A helix that carries greasy side chains among charged and polar ones poses a mixed problem in recognition: a partner must cover the hydrocarbon while repaying any polar group it strips of water. The site in this case, on a fibronectin type-III domain-containing protein from Clupeocephala, combined such a helical stretch with neighbouring strands and loops. The binder was a helical miniprotein of 89 residues. Every structure here was computed, and every gain, loss or tie was an estimate rather than a measurement.

Target sequence: LLFSTTEFLFTPRGPQMFPCLTYLERNIRVDCEFPATYELPGPYCEYRQDGRLVGSTYPNAVTYVSIEDRRRSNVSLVSPTLCRLTWSPLADEKPFTYTCRVHQGNSWKENSMAVHHSEWSSLKTVRHGFCHW

Starting binder sequence: PLHELPEEEMNRIVDRLYEKYKREGGDNPKMRKYFKQIMQIAMRIAIAEERGDEKELKRQQEEMARVKAQMSPEDALLMKQLITRLLNQ

Backbone model:
């Protein structure tokens, strides 16, 4: 199984990440799903690429994101349990490892995922369609 | 170019993805049926989006919702996780 204990058989550790490729905008989208705890303050989400902060839902956090990255990212809290990064890649941009960190109350949990492109053109169709799950 | 993908080629793609899914320990007949349906719908969504066919896009999105509703929330999450892993290898 994906987890080492029964407690975690179908309960993920930290937020669950679901990347996809949008068709019209050619963006990388990284959804970050997490359980609601109802603890305040929050939820707040932060996204990093290889450790670099590229977006956040915190008030004023934008000042810690470079101007170039701000132009290429959009981060929002879509629902009380879902954050979304939309990233506009440059041509030939190398893949990043994405980290989503979710703050709720006085604590945070995070997860990371390398976002790879399939080398098979037939998988591209499914990757675009999966954005609509 | 997605708009000229014939049904037989879609089925071959689904079959190949399913074989990859099975290698990762996912061989469950019930989940296999849902996996094939979801992959076919996802490909039809992508084709509709490329064509700008909003009516077909909405129809296929509704079909995806119907298939997801046939699964428990836990099974649907497991399916989403497995597909995500498959597509990001």
């Amino acid at each position: 199984l994906l987890f080492s204990t029964t407690e975690f058989l179908f309960t993920p550790r930290g937020p669950q990440m679901f990347p996809c490729l949008t068709y019209l905008e050619r963006n990388i989208r990284v959804d970050c799903e997490f359980p609601a705890t109802y603890e305040l303050p929050g939820p707040y989400c932060e996204y990093r690429q290889d450790g670099r902060l590229v977006g956040s839902t915190y008030p004023n956090a934008v000042t810690y994101v470079s101007i170039e990255d701000r132009r290429r990212s959009n981060v929002s809290l879509v629902s009380p349990t879902l954050c979304r990064l939309t990233w506009s890649p440059l041509a030939d941009e190398k893949p990043f490892t994405y980290t989503c960190r979710v703050h709720q109350g006085n604590s945070w949990k995070e997860n990371s995922m390398a976002v790879h492109h399939s080398e098979w053109s037939s998988l591209k169709t499914v990757r675009h369609g999966f954005c609509h799950w | 170019p997605l708009h000229e993908l014939p049904e037989e080629e879609m089925n071959r793609i689904v079959d190949r993805l399913y074989e990859k899914y099975k290698r990762e320990g996912g061989d469950n007949p019930k989940m296999r049926k849902y996996f094939k349906q979801i992959m076919q719908i996802a490909m039809r969504i992508a084709i509709a989006e490329e064509r700008g066919d909003e009516k077909e896009l909405k129809r296929q999105q509704e079909e995806m919702a119907r298939v997801k509703a046939q699964m428990s929330p836990e099974d649907a999450l497991l399916m989403k996780q497995l597909i995500t892993r498959l597509l990001n290898q």

At the outset, the binder's second helix lay along target residues T125 to H132, its third reached H132 and W133, and its fourth spanned F130 and the strand bearing the target's F18. In what follows, residues numbered above 89 are the target's, and lower numbers are the binder's unless marked otherwise. Each mutant was made from the incumbent, the best design up to that point, and compared with it.

The binder with M43L and E49A, both in the second helix, was predicted to underperform the incumbent. Leucine covered T125 and V126 as methionine had. Alanine still met the target's Y23 but could not replace the glutamate's hydrogen bond to H132, the likelier cost, although the edits were not separated. Both were dropped.

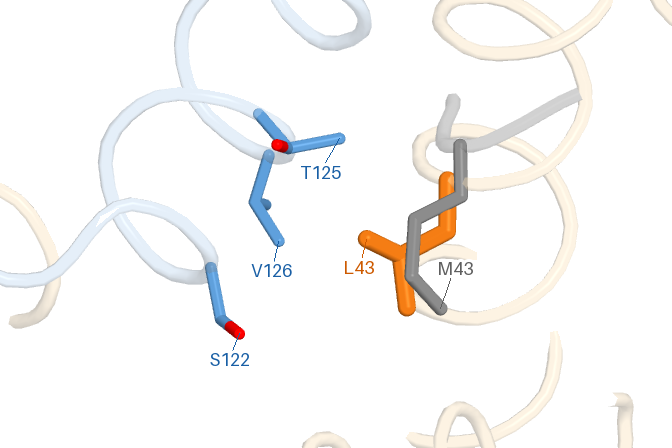
M43L near the target's S122, T125 and V126, with the old side chain gray, the new one orange and target residues blue, as in all close-ups. The close-ups each come from a single predicted structure, whose polar contacts are dashed; the description keeps to bonds found in a majority of the models.

In the E8S mutant, the modelled association was about as strong as in the incumbent. Neither glutamate nor serine at this first-helix position made lasting contact with the target, so there was little to gain or lose. The starting design stayed.

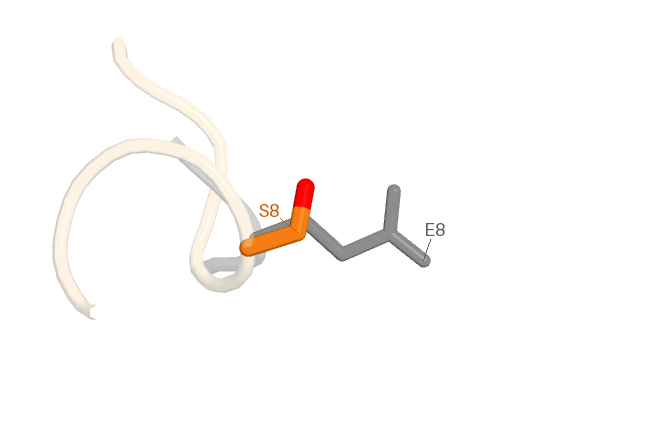
E8S, with no target residue near enough to be drawn.

With L57M and M79Y, the binder was expected to bind worse. Methionine at 57, in the third helix, only grazed H132. In the fourth helix, M79 had rested against W133, and the stiffer tyrosine found no stable partner. That lost contact may explain the result, and neither edit was kept.

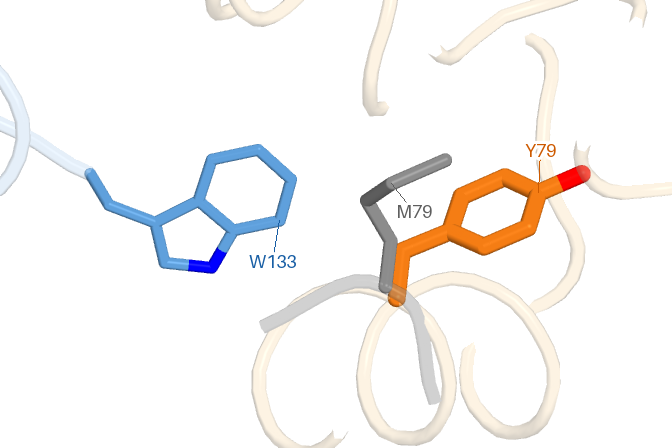
M79Y and the target's W133.

For the L57R mutant, the interface was predicted to bind about the same. Arginine just brushed H132, while E49 and Q61 settled against that ring and L87 reached L123. The position seemed peripheral enough to tolerate a charge, but the edit was not adopted.

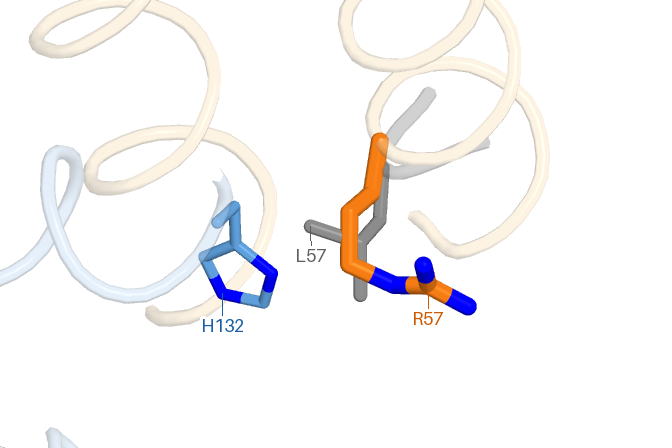
L57R and the target's H132.

Swapping in A46L left a weaker predicted binder. The second-helix alanine had sat against T125, whereas leucine reached H128, G129 and H132. Meanwhile M43 left T125, E49 left the target's Y23, and Q61 lost its hydrogen bond to H132. The added bulk apparently disturbed its neighbours, and alanine was retained.

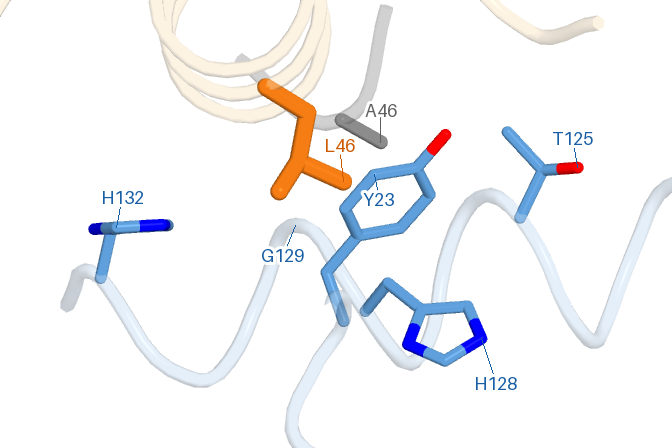
A46L among the target's Y23, T125, H128, G129 and H132.

The binder carrying L17I and A76V fell short of the incumbent in the calculation. Isoleucine preserved the first helix's contact with L123, and valine leaned more fully on W133 than alanine had. These contacts did not explain the loss, though both new residues are β-branched and favor helices less than those they replaced. The pair was discarded.

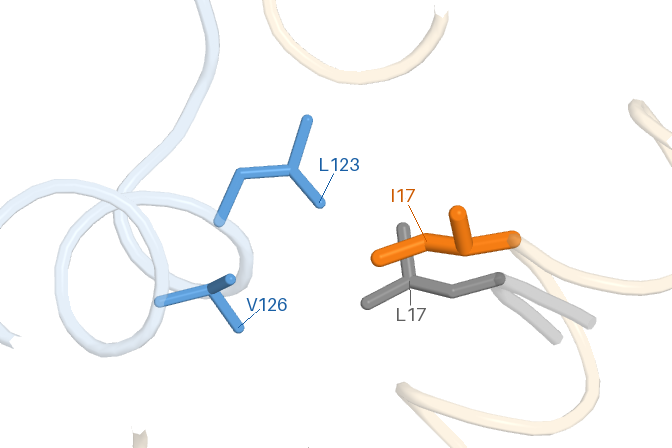
L17I near the target's L123 and V126.

In the I45N mutant, the predicted hold on the target was stronger than in the incumbent. Isoleucine in the second helix had lain against G129 and H132; asparagine kept both contacts and added a hydrogen bond to the G129 backbone. Glycine leaves its main chain exposed, which probably suited a short amide. L57 also reached H132, and M79 slipped off W133. N88 formed hydrogen bonds to the backbone of A114 and H116, but these had appeared in losing mutants too. I45N became the incumbent.

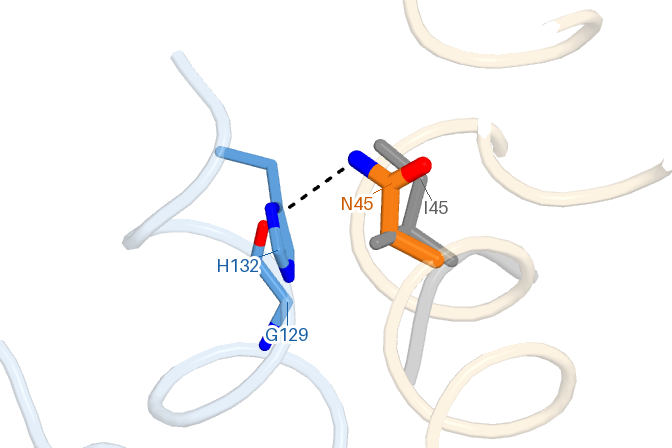
I45N beside the target's G129 and H132.

With A76I and N88L, binding was expected to be far worse. Isoleucine made no lasting contact. Leucine, in the binder's tail, met M113, V115 and the target's P19 but gave up the asparagine's hydrogen bonds to A114 and H116. The binder shifted, and E50 lost its hydrogen bond to the target's Y23. Hydrocarbon seemed a poor substitute for a polar anchor, though either edit could have contributed. Both were rejected.

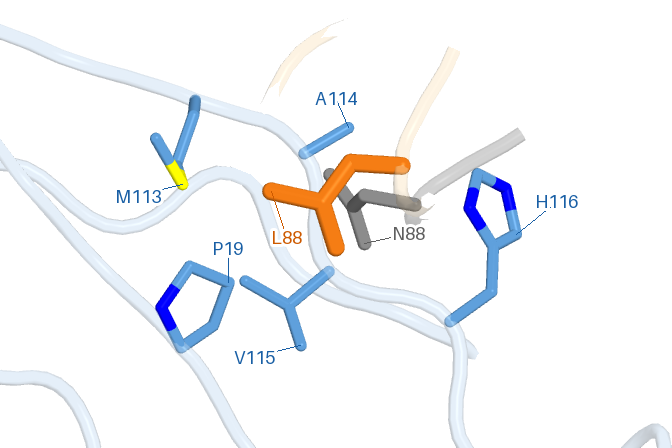
N88L among the target's P19, M113, A114, V115 and H116.

For the mutant with A42S and L86F, the computed interface bound better. Serine, still small enough to sit against G129, also touched V126. In the fourth helix, phenylalanine reached L123, which leucine had not, plausibly burying more nonpolar surface. I38 gained F130, and the terminal Q89 formed a backbone-to-backbone hydrogen bond with S118. The credit could not be divided, and both edits joined I45N in the incumbent.

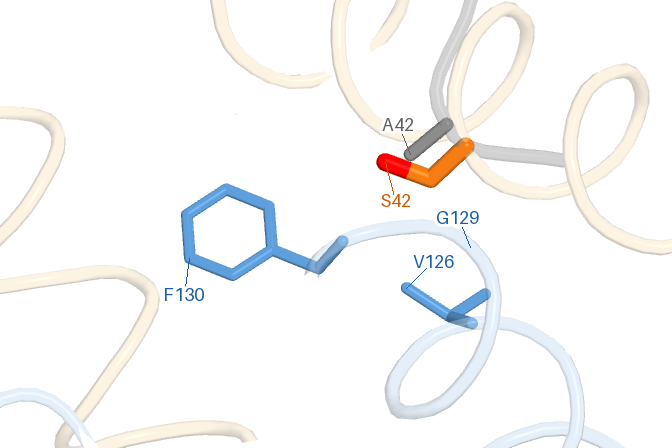
A42S with the target's V126, G129 and F130.

Introducing A76I and Q89T gave a much weaker predicted binder. Isoleucine, like alanine, merely skimmed W133. Glutamine had lain against L123 with its backbone hydrogen-bonded to S118 and R127, whereas threonine only brushed H116 and R127. N45 also lost its bond to G129. New hydrogen bonds from S42 to the target's backbone evidently did not compensate, and the incumbent stood.

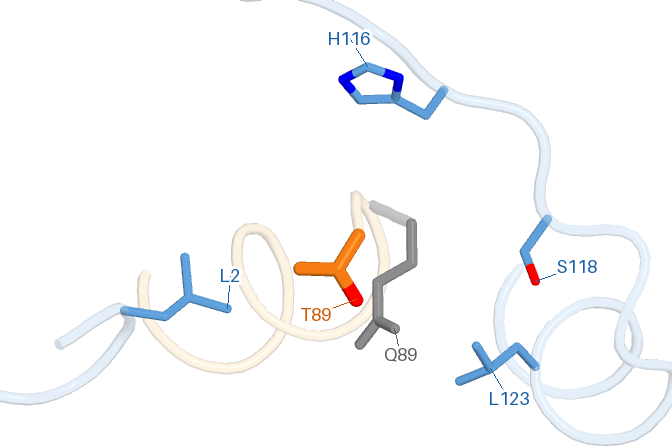
Q89T near the target's L2, H116, S118 and L123.

The binder with M39F and E49A was predicted to trail the incumbent by a wide margin. Phenylalanine kept the second helix's contact with V126, but alanine abandoned H132, while N45 came away from G129 and I38 from F130. Losing the glutamate again accompanied a decline, although the bulky ring might also have unseated the helix. Neither edit survived.

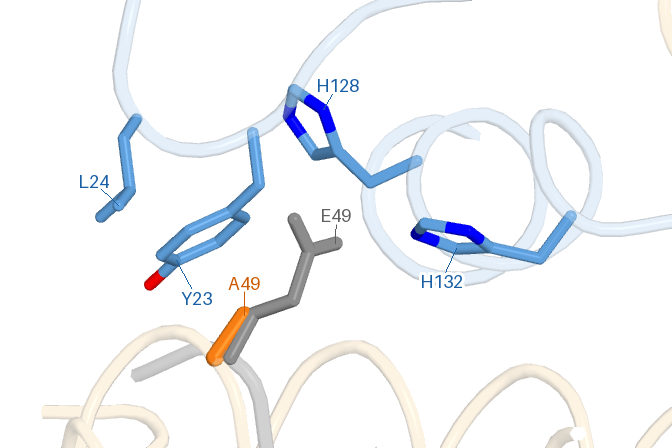
E49A with the target's Y23, L24, H128 and H132.

In the mutant with N45L and E49M, the modelled association was weaker. Leucine still touched G129, and methionine touched H132 and the target's Y23, but the hydrogen bonds from both positions vanished, as did the contacts of residues 45 and 57 with H132. Covering this patch was apparently not enough, so the polar pair stayed.

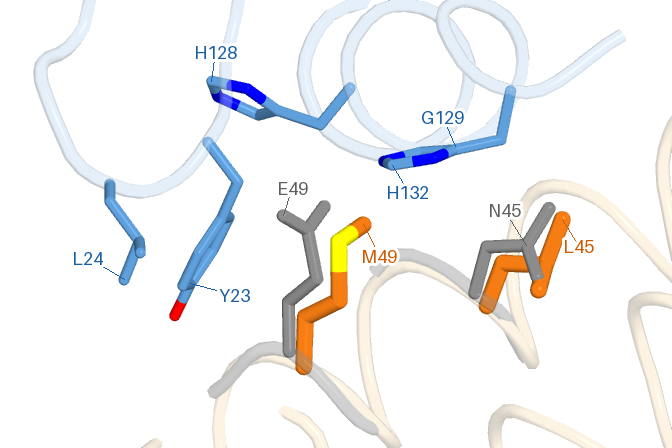
E49M and N45L with the target's Y23, L24, H128, G129 and H132.

With M39R and L87M, the binder was expected to bind far worse. No reliable placement emerged, so the new contacts were unknown. M39 had covered V126, and L87 had nestled among L123, V126, R127 and F130. A charge beside that greasy patch, or the loss of leucine's shape, could have been responsible. Both edits were set aside.

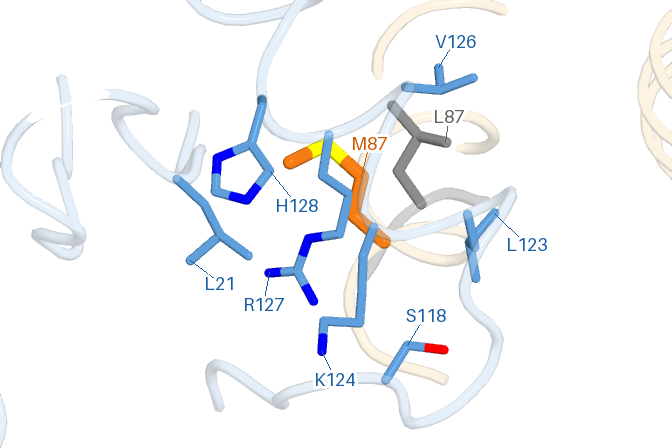
L87M, laid onto the earlier design's pose, with the target's L21, S118, L123, K124, V126, R127 and H128.

For the mutant with S42V and L57T, the predicted interface bound far worse. Valine met V126 and G129 as serine had, but N45 parted from G129 and I38 from F130, as though the branched side chain propped the helices apart. Threonine also surrendered the contact with H132, so the blame remained shared. The incumbent was unchanged.

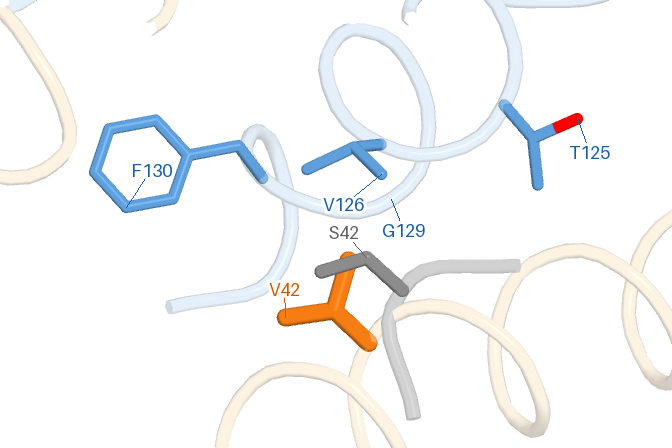
S42V with the target's T125, V126, G129 and F130.

Substituting K80R and T84Q in the fourth helix left a much weaker binder in the model. Arginine retained lysine's salt bridge to the target's E33 and its contacts with the target's F18, F130 and W133. Glutamine, like threonine, lay against the target's F18 and P19. The contacts offered no explanation for so large a fall, and the edits were dropped.

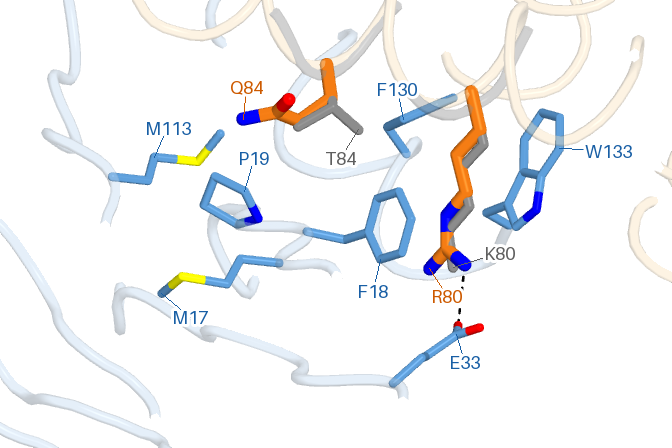
K80R and T84Q with the target's M17, F18, P19, E33, M113, F130 and W133.

The binder with Q89D was computed to underperform the incumbent. Aspartate only grazed H116 and R127, forfeiting the contact with L123 and the backbone bonds to S118 and R127. Like threonine, it may have been too short to seat the tail. Glutamine remained.

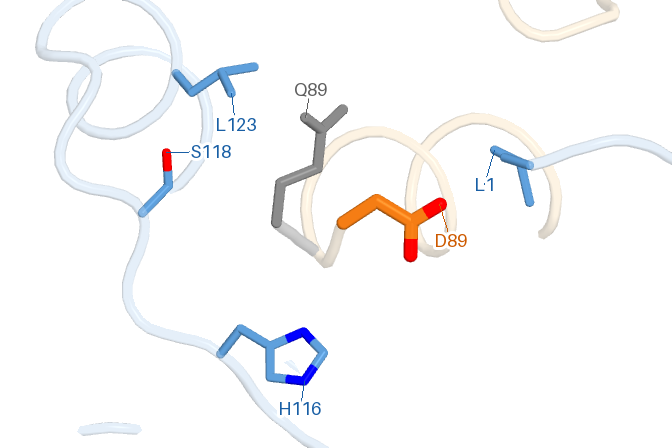
Q89D near the target's L1, H116, S118 and L123.

In the mutant with S42Y and Q89V, predicted binding was far weaker. The model could not settle on an arrangement. Tyrosine was probably too large for serine's place against V126 and G129, and valine again shortened the terminal side chain, but neither explanation could be checked. Both edits were discarded.

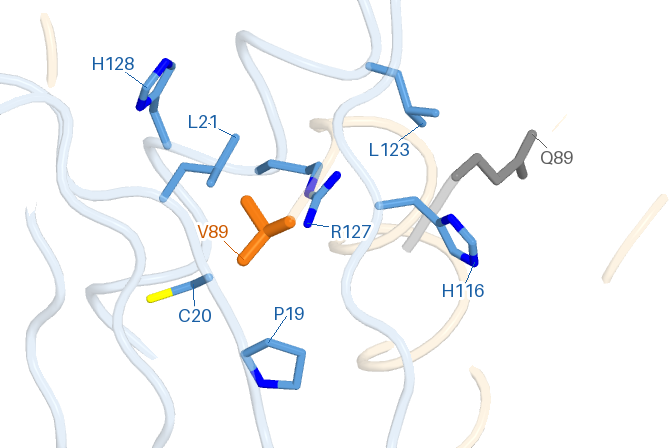
Q89V, laid onto the earlier design's pose, with the target's P19, C20, L21, H116, L123, R127 and H128.

With M43E and I83M, the binder was expected to bind better. Glutamate kept the contacts with T125 and V126, presumably through its methylene groups, and methionine replaced isoleucine against F130. The visible gains lay elsewhere: L2 met K124, L5 met S122, and the backbone of H3 hydrogen-bonded to T125, though a few contacts lapsed, including that of Q89 with L123. A closer fit of the binder's N-terminal loop may have helped, but neither edit could be credited alone. Both were carried forward.

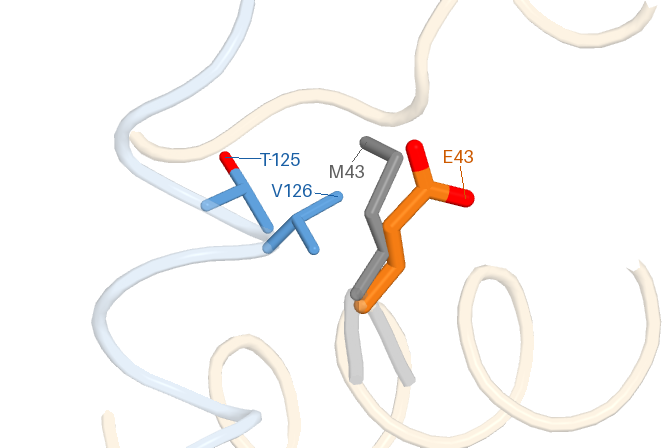
M43E beside the target's T125 and V126.

For the mutant with E9M and A46L, the modelled interface bound worse. Methionine lost the first-helix glutamate's hydrogen bond to S122. Leucine added the target's Y23 to alanine's contacts with T125 and H128, yet N45 lost its bond to G129 and Q61 loosened from H132, again suggesting crowding at 46. The incumbent was kept.

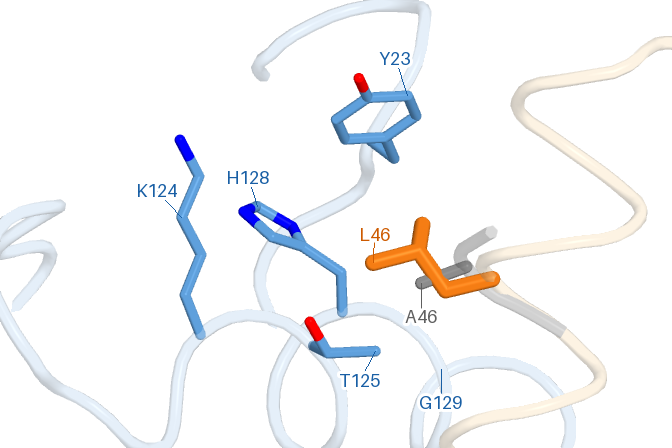
A46L with the target's Y23, K124, T125, H128 and G129.

The best design overall carried A42S, M43E, I45N, I83M and L86F. It was predicted to bind far better than the start, with a confidently modelled interface.

Final binder sequence: PLHELPEEEMNRIVDRLYEKYKREGGDNPKMRKYFKQIMQISERNAIAEERGDEKELKRQQEEMARVKAQMSPEDALLMKQLMTRFLNQ

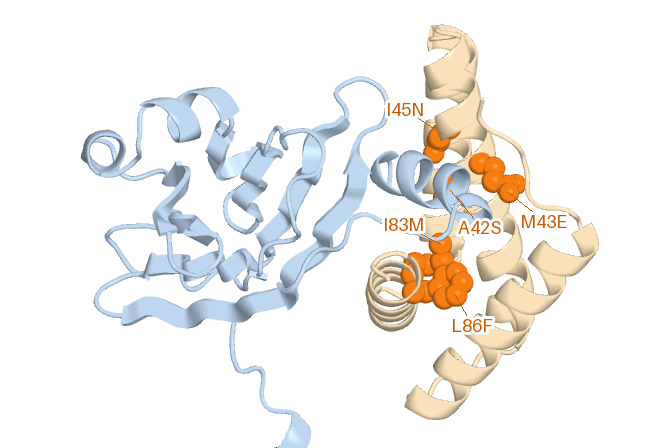
The whole final complex, with the target pale blue, the binder pale orange and side chains that differ from the start as orange spheres.

The predictions favored small residues where the second helix approached the target most closely, serine at 42 and alanine at 46. Beside them, they favored hydrogen-bonding side chains: asparagine at 45 for the G129 backbone and glutamate at 49 for H132. The strongest design covered L123, V126, F130 and W133 with nonpolar residues, including I38, M39, M79, M83, F86 and L87, and placed K80 against the target's E33 and T84 against its F18 and P19. At the margins it kept E9 for S122, N88 for the backbone of A114 and H116, and glutamine at 89.

The predictions disfavored bulk at 42 or 46, shorter side chains at 89, and hydrocarbon in place of hydrogen-bonding groups. Mutants with β-branching at 76 or longer residues at 80 and 84 also fared poorly. Many of these preferences rested on paired edits, and only those at 45, 46 and 89 were supported by a lone substitution.